Substitutions in a minibinder against QueE

The target is 7-carboxy-7-deazaguanine synthase (QueE) from Hyperthermus butylicus.

Target sequence: MSRSARRKTSALNTVLRVVEVFASIQGEGPFTGTYSVFVRLAGCNLRCPFCDTRYAWSLEAGKPLGVEELVEEIARYEPSLVVITGGEPLLQRHPLNSLVEGLESLGLRVQLETNGILPAPARDEQLWRVYHVVSPKDVPVRVPGAKLHPSWVDYARATGRAWFKFLVANEQHVREVAEYVAKLGIPRSRVYIMPLTPEKLDMKELLELHSRIASLAVKWRLNFSPRLHLLVQLP

Starting binder sequence: DPEFLDIAKLLQRAAEQARRQGDYNRAVYYLHLVAQLALEKGDLELAIEYLEKAAEIAQRANLRFLEALVYDLLARVYEALGDKEKAEEYRRKAEEIREG

Here is the predicted structure of the unmutated complex.
């Protein structure tokens, strides 16, 4: 490849639409408690009624950032984990793979959060090698158009790098999740249930909700995910 | 009198706050959750009360998906109550919304 063509290719498709970048603690899922930098990408293929990040739904909510610039910004935080979230990050799949390549070249560990509608990574993608927390929206709420792509179950089985996380409010929801994951062949060791936490809860209320859902996790033999960042009042 | 967390009261409070802020999606969704808790406890009349309130808000705010979700649960509550005619009525209402 000529020097000119190489420079043109590396500059042409290396932009992401980014809503925010910030440091915090990963409060949810298998990496709970890890010092993390969050990269929230713009755009979503769903409009869930319970979405906490509606400000990321539109691609226009994101500012264009070059991938190389973004890698440098993230590296300055010295994170133990880079969490890529959104909206739905896989809507920006091509430049996202470039970001992952840059982050991994610096030895940074990456976790993706996705609603699982778009397919799991292919073997030749940089995303193949990162961790994924998949939050299907076709259960328990059954959001229209939210069908989990079956490749995520295959990917989890092949790589051991995917987990499935479900927001639940009550035992009926937990029952529906248990039936869903059993039907899909998702092992319980890969499943997390997490409490729905309405806004403006005091600490006592927040702890009671966590306790209730944690008890259901034990009863149903599922993993429990806190919302630790809420308990410790971090973004 | 204990000052324990009452999840149903918490969700009712959250629903009213969401309604006042114009977040009708959350208001309907939280009332639907309160109704699920009432149904879980066997309090079918209370479940109906919350679901009718949720349906009214969803209709006024033109929230078609949530309206159908509420009707699905109303059908389940009336089935549990033994009212097969109302259960079928609400199943039809939900399907009408989904069909267009």
């Amino acid at each position: 490849m000529s020097r000119s063509a190489r420079r043109k290719t590396s500059a042409l498709n290396t932009v992401l639409r980014v809503v925010e970048v910030f440091a915090s603690i990963q409060g949810e899922g298998p990496f709970t408690g890890t010092y993390s930098v969050f990269v929230r990408l713009a755009g979503c293929n769903l409009r869930c009624p319970f979405c906490d990040t509606r400000y990321a739904w539109s691609l226009e909510a994101g500012k264009p950032l070059g991938v190389e610039e973004l890698v440098e910004e993230i590296a300055r935080y010295e994170p133990s984990l880079v969490v890529i979230t959104g909206g739905e990050p896989l809507l920006q799949r091509h430049p996202l793979n470039s970001l992952v390549e840059g982050l991994e070249s610096l030895g940074l560990r990456v976790q993706l959060e996705t609603n699982g509608i778009l397919p799991a990574p292919a073997r030749d993608e940089q995303l193949w090698r990162v961790y994924h927390v998949v939050s299907p929206k076709d259960v328990p709420v059954r959001v229209p158009g939210a069908k989990l792509h079956p490749s995520w179950v295959d990917y989890a089985r092949a790589t051991g790098r995917a987990w499935f996380k479900f927001l639940v409010a009550n035992e009926q929801h937990v029952r529906e999740v248990a039936e869903y994951v059993a039907k899909l062949g998702i092992p319980r060791s890969r499943v997390y249930i997490m409490p729905l936490t309405p806004e403006k809860l005091d600490m006592k209320e927040l702890l009671e909700l966590h306790s209730r859902i944690a008890s259901l996790a034990v009863k149903w033999r599922l993993n429990f995910s806190p919302r630790l960042h809420l308990l410790v009042q971090l973004p | 009198d204990p000052e324990f967390l009452d999840i149903a009261k918490l969700l009712q409070r959250a629903a009213e706050q969401a309604r006042r802020q114009g977040d009708y999606n959350r208001a309907v969704y939280y009332l639907h959750l309160v109704a699920q808790l009432a149904l879980e406890k066997g309090d079918l009349e209370l479940a109906i009360e919350y679901l009718e309130k949720a349906a009214e808000i969803a209709q006024r705010a033109n929230l078609r998906f949530l309206e159908a979700l509420v009707y699905d649960l109303l059908a389940r509550v009336y089935e549990a109550l033994g009212d097969k005619e109302k259960a079928e009525e609400y199943r039809r209402k939900a399907e009408e919304i989904r069909e267009g």

Nothing here is measured in the laboratory; all structures and effects on binding are computed predictions.

Q: Binder Asn25, in helix 2, rests against target Pro49. Does N25D give the target a stronger predicted partner than the starting design?

A: Yes, a far stronger one in the prediction. Asp25 keeps the proline contact and forms a salt bridge with target Arg54, taking over from binder Asp23. Position 25 probably places a negative charge better for that arginine. This variant becomes the working design.

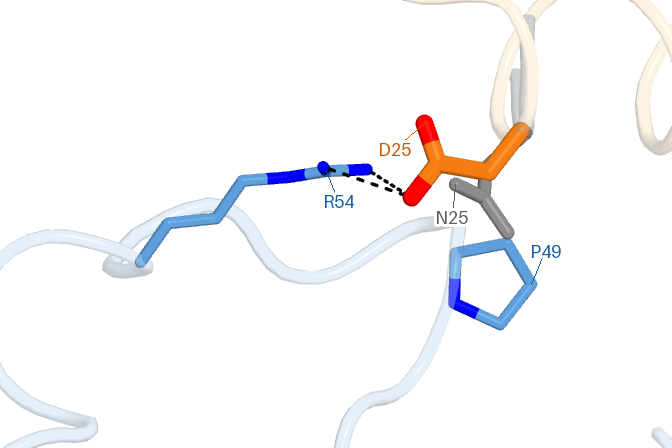
N25D beside target Pro49 and Arg54, with the old side chain gray, the new one orange and target residues blue. Here and below, any dashes link polar atoms that lie close in one sampled model; the discussion ignores those that don't recur across predictions.

Q: Binder Leu66, in helix 4, grazes target Pro49. Is the L66V variant better than the working design, worse or tied?

A: Worse in predicted binding, so Leu66 stays. Valine sits against Pro49, but binder Tyr29 loses its hydrogen bond to the backbone of target Val141, and binder Tyr30 leaves target Pro198. The shorter, branched side chain may shift how the binder sits.

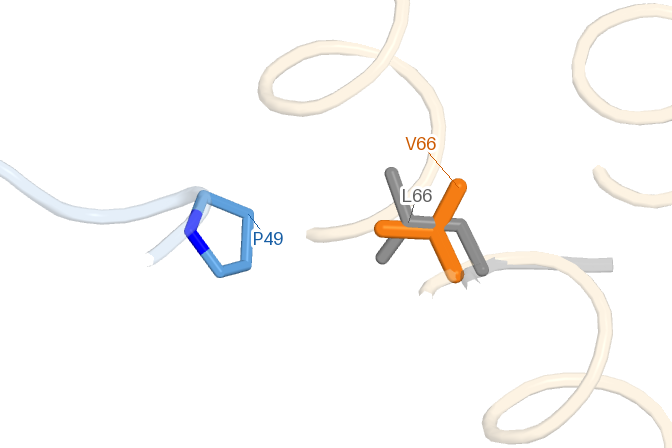
L66V beside target Pro49.

Q: Binder Gln17, in helix 1, brushes target Glu199 and Lys200, while His32, in helix 2, has no lasting target contact. How do Q17E and H32W together affect complex formation?

A: Complex formation is predicted to be disfavoured, and neither is kept. Glu17 forms a salt bridge with Lys200, and Trp32 meets target Val141 and His173. Binder Tyr29 again loses its hydrogen bond, so accommodating the bulky ring may cost more than these contacts return.

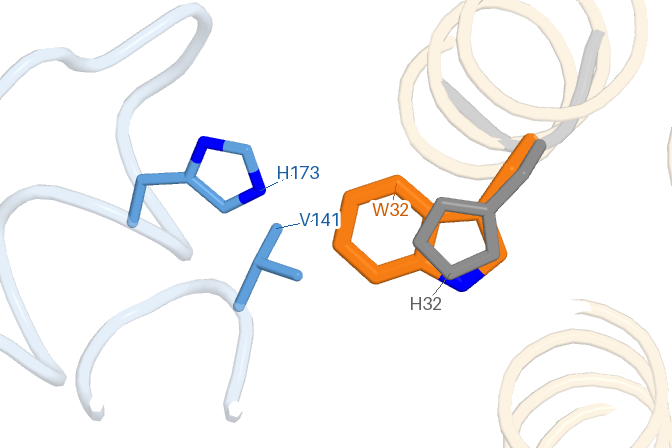
H32W beside target Val141 and His173.

Q: Q17R and H32Y replace the same lightly engaged glutamine and unengaged histidine. Would skipping this variant mean missing a better predicted binder?

A: Yes, it is predicted to bind better, and both substitutions enter the working design. Arg17 donates a hydrogen bond to the backbone of target Glu199, while Tyr32 only skims target Arg142. Arginine's reach toward that loop is a plausible reason, although neither substitution is tested alone.

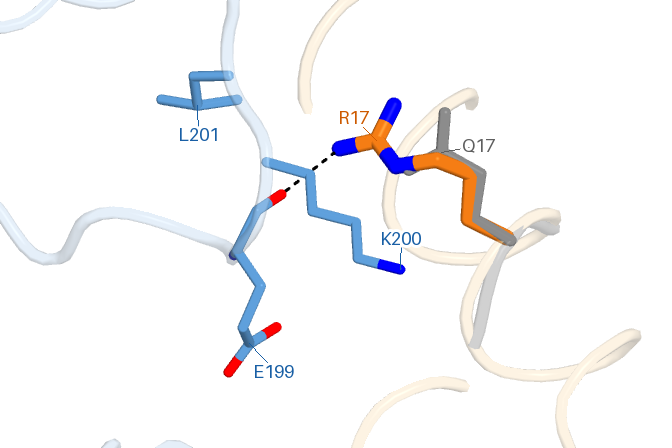
Q17R beside target Glu199, Lys200 and Leu201.

Q: Binder Glu3, in helix 1, has no consistent partner on the target. Which better describes the E3D variant, a stronger binder than the working design or a weaker one?

A: Neither; it is expected to bind about equally, and Glu3 stays. Asp3 only just reaches target Arg212, and exchanging one loosely engaged acid for another probably changes little.

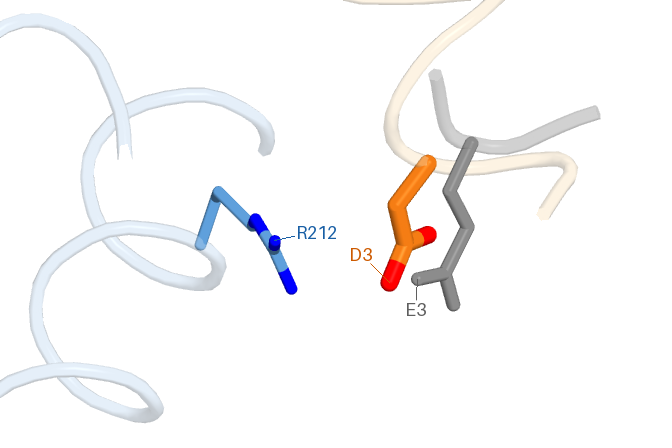
E3D beside target Arg212.

Q: Binder Asp6, in helix 1, lies near the like charge of target Glu208. In what direction, if any, does D6Q move binding?

A: Predicted binding stays about level, so the substitution is not adopted. Gln6 lies against Glu208 without the repulsion, but simply neutralising this position appears insufficient.

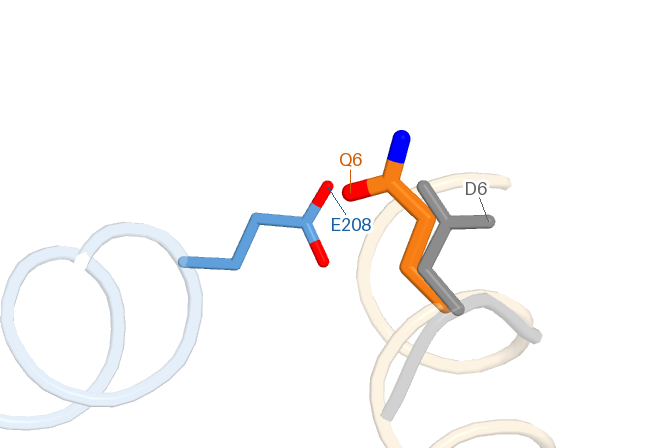
D6Q beside target Glu208.

Q: Binder Arg17 bonds to the backbone of target Glu199, and binder Leu66 lightly touches target Pro49. Do R17Q and L66D give the target a stronger partner?

A: No, a far weaker one is predicted, and both are set aside. The binder cannot be placed reliably, so no new contacts explain the result. Since earlier designs dock with Gln17, a charge replacing leucine beside the nonpolar proline is the likelier cause, though the two effects are not separated.

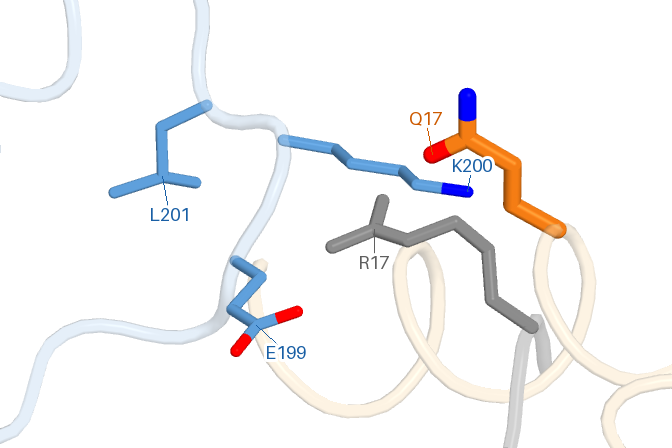
R17Q shown with target Glu199, Lys200 and Leu201.

Q: Binder Asp6 still faces the negative charge of target Glu208. Does the D6R variant rate as better, worse or a tie?

A: Better in modelled binding, and Arg6 joins the working design. It lies along Glu208 and forms a salt bridge with it. Replacing repulsion with a larger side chain that complements this acidic spot on the target helix probably helps, though the bridge need not be the whole reason.

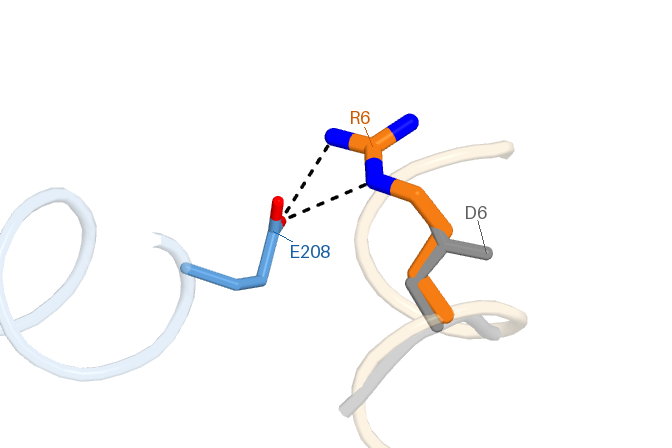
D6R beside target Glu208.

Q: Binder Ile7, in helix 1, now leans on target Glu208. What does I7Y do to complex formation?

A: It is predicted to leave complex formation essentially unaffected, and Ile7 stays. Tyr7 contacts target Ala169, Leu209 and Arg212 and hydrogen-bonds to the Ala169 backbone. Binder Leu10 meanwhile loses Leu209, which may offset the gains.

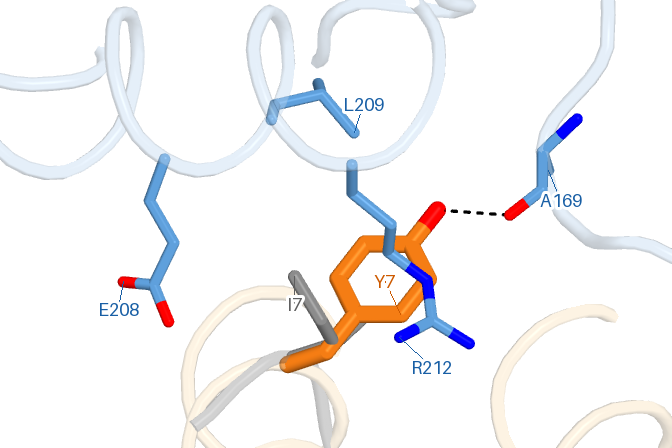
I7Y beside target Ala169, Glu208, Leu209 and Arg212.

Q: Binder Asp25 touches target Pro49 and pairs with Arg54, while binder Phe65, in helix 4, contacts target Pro49 and Pro144. Would leaving out the variant with D25R and F65L mean missing a better binder?

A: No, computed binding declines, and the working design stands. Arg25 keeps Pro49 but loses the salt bridge, and Leu65 reaches only Pro144. A positive charge near Arg54 and less coverage of the prolines could both contribute.

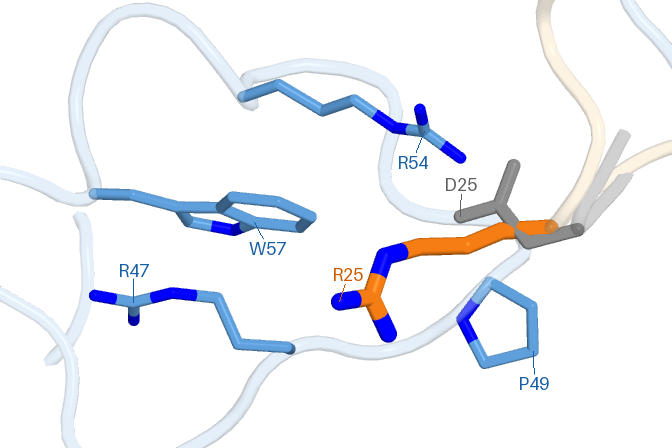
D25R beside target Arg47, Pro49, Arg54 and Trp57.

Q: In binder helix 2, Gln36 hydrogen-bonds to target Asn170 and His173, and Glu40 pairs with target Arg212 while lying near target Glu171. Is the variant with Q36D and E40Q a stronger binder or a weaker one?

A: A much weaker one by prediction, and it is not carried forward. Asp36 loses both hydrogen bonds and sits near the like charge of target Glu176. Gln40 touches target Gln172 but gives up the salt bridge, and binder Arg6 loses its own. Aspartate may be too short, although either substitution could be responsible.

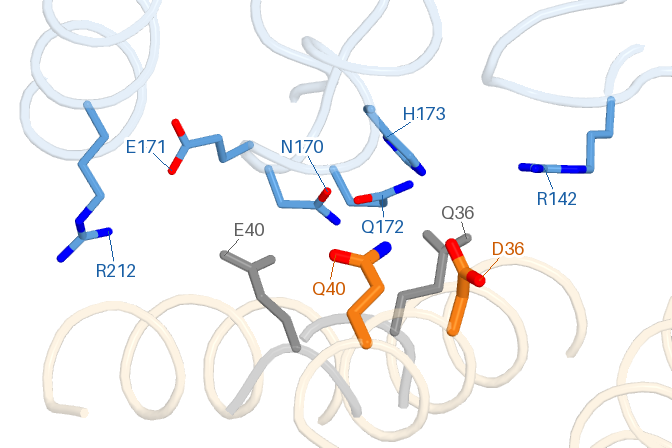
Q36D and E40Q among target Arg142, Asn170, Glu171, Gln172, His173 and Arg212.

Q: Binder Leu11, in helix 1, makes glancing contact with target Pro198, and binder Gln36 bonds to target Asn170 and His173. Which way, if any, do L11Y and Q36E move binding?

A: Upward in the prediction, and both join the working design. Tyr11 settles against target Ala169 and Pro198 and hydrogen-bonds to the backbone of target Leu196. Glu36 preserves glutamine's reach and hydrogen bonds while fitting closer to His173. The gain may come from either position or both.

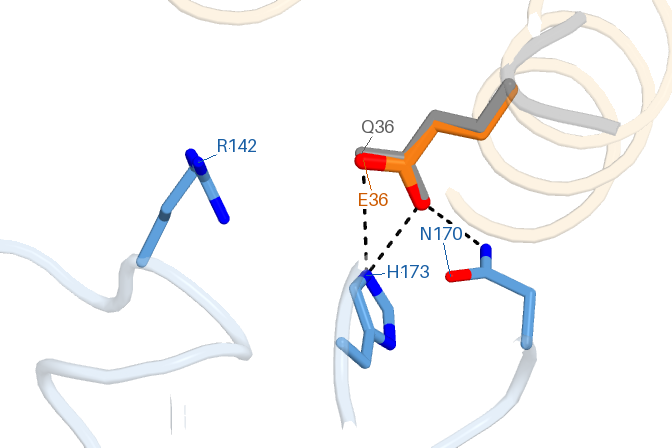
Q36E beside target Arg142, Asn170 and His173.

Q: Binder Asp25 engages target Pro49 and Arg54, and binder Glu36 holds target Asn170 and His173. What effect do D25S and E36N have on complex formation?

A: It is predicted to be strongly disfavoured, so both acids stay. Ser25 offers Arg54 a hydrogen bond in place of a salt bridge, and Asn36 hardly reaches His173. Lost charge at 25 and lost length at 36 are plausible causes, consistent with the earlier variants.

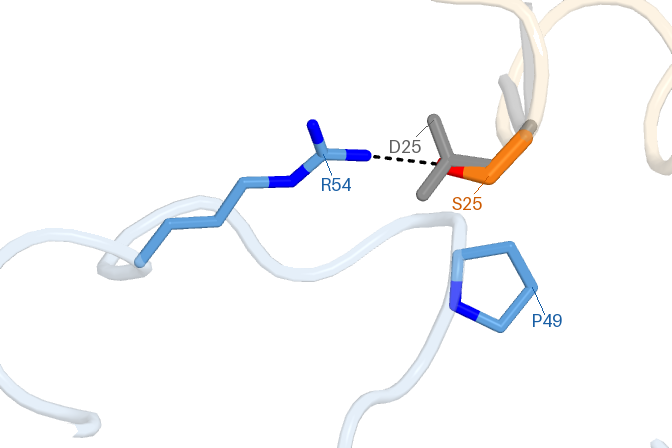
D25S beside target Pro49 and Arg54.

Q: Binder Leu10, in helix 1, nestles against target Pro198, Leu201 and Glu205, and binder Leu33, in helix 2, against target Ala169 and Leu196. Do L10Q and L33K make a stronger partner?

A: No, the modelled partner is far weaker, and both leucines remain. No dependable bound arrangement emerges from which to read contacts. Polar side chains probably suit this largely nonpolar patch poorly, because burying them strips away water without replacing its hydrogen bonds.

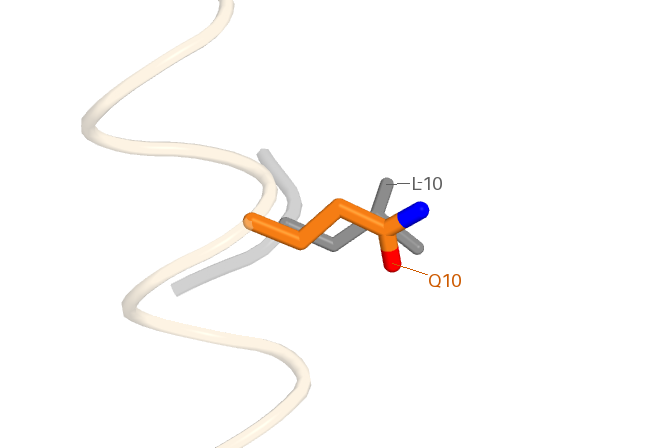
L10Q, with the old binder laid onto the new pose and no target residue close enough to draw.

Q: Binder Arg6 lies against target Glu208 and forms a salt bridge with it. Is the R6H variant better, worse or tied?

A: Tied in predicted binding, so Arg6 stays. His6 keeps the contact without the salt bridge, suggesting that the bridge is dispensable. Glutamine also touches Glu208 yet brings no gain over aspartate, a difference the contacts do not explain.

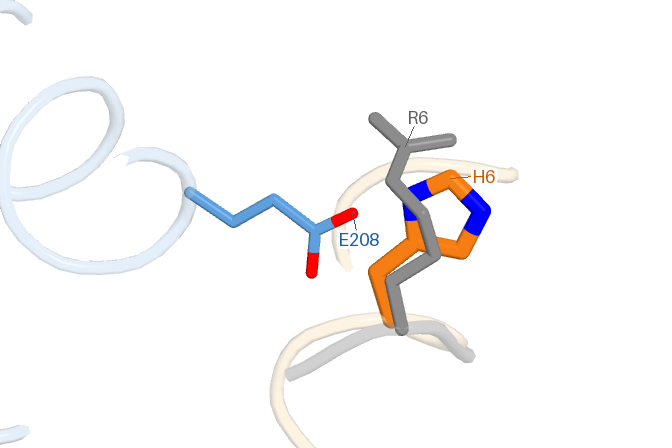
R6H beside target Glu208.

The best design overall carries D6R, L11Y, Q17R, N25D, H32Y and Q36E, and is predicted to bind far better than the start.

Final binder sequence: DPEFLRIAKLYQRAAERARRQGDYDRAVYYLYLVAELALEKGDLELAIEYLEKAAEIAQRANLRFLEALVYDLLARVYEALGDKEKAEEYRRKAEEIREG

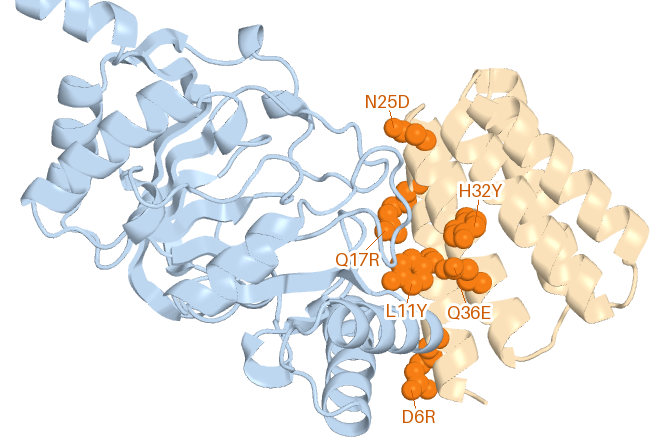
The whole final complex, with the target pale blue, the binder pale orange and side chains that differ from the start as orange spheres.

Against this target, the predictions favour a nonpolar centre, with binder Leu10, Tyr11, Ala14, Tyr30 and Leu33 covering target Ala169, Leu196, Pro198 and Leu201. Binder Tyr29, Phe65 and Leu66 form a second patch around target Pro49.

Around these patches they favour well-placed polar groups. The clearest case is aspartate at binder position 25, facing target Arg54, followed by arginine or histidine at 6, facing target Glu208. Paired substitutions also support tyrosine at 11 and arginine at 17 for bonding to the target backbone, and a side chain as long as glutamate or glutamine at 36 for target Asn170 and His173.

The predictions disfavour valine at binder position 66. On the less certain evidence of pairs, they also argue against polar replacements for leucines 10, 33 and 66, shorter side chains at 36, losing the acid at 25, and combining Glu17 with Trp32. Extra contacts alone do not ensure stronger predicted binding, especially when existing ones are lost.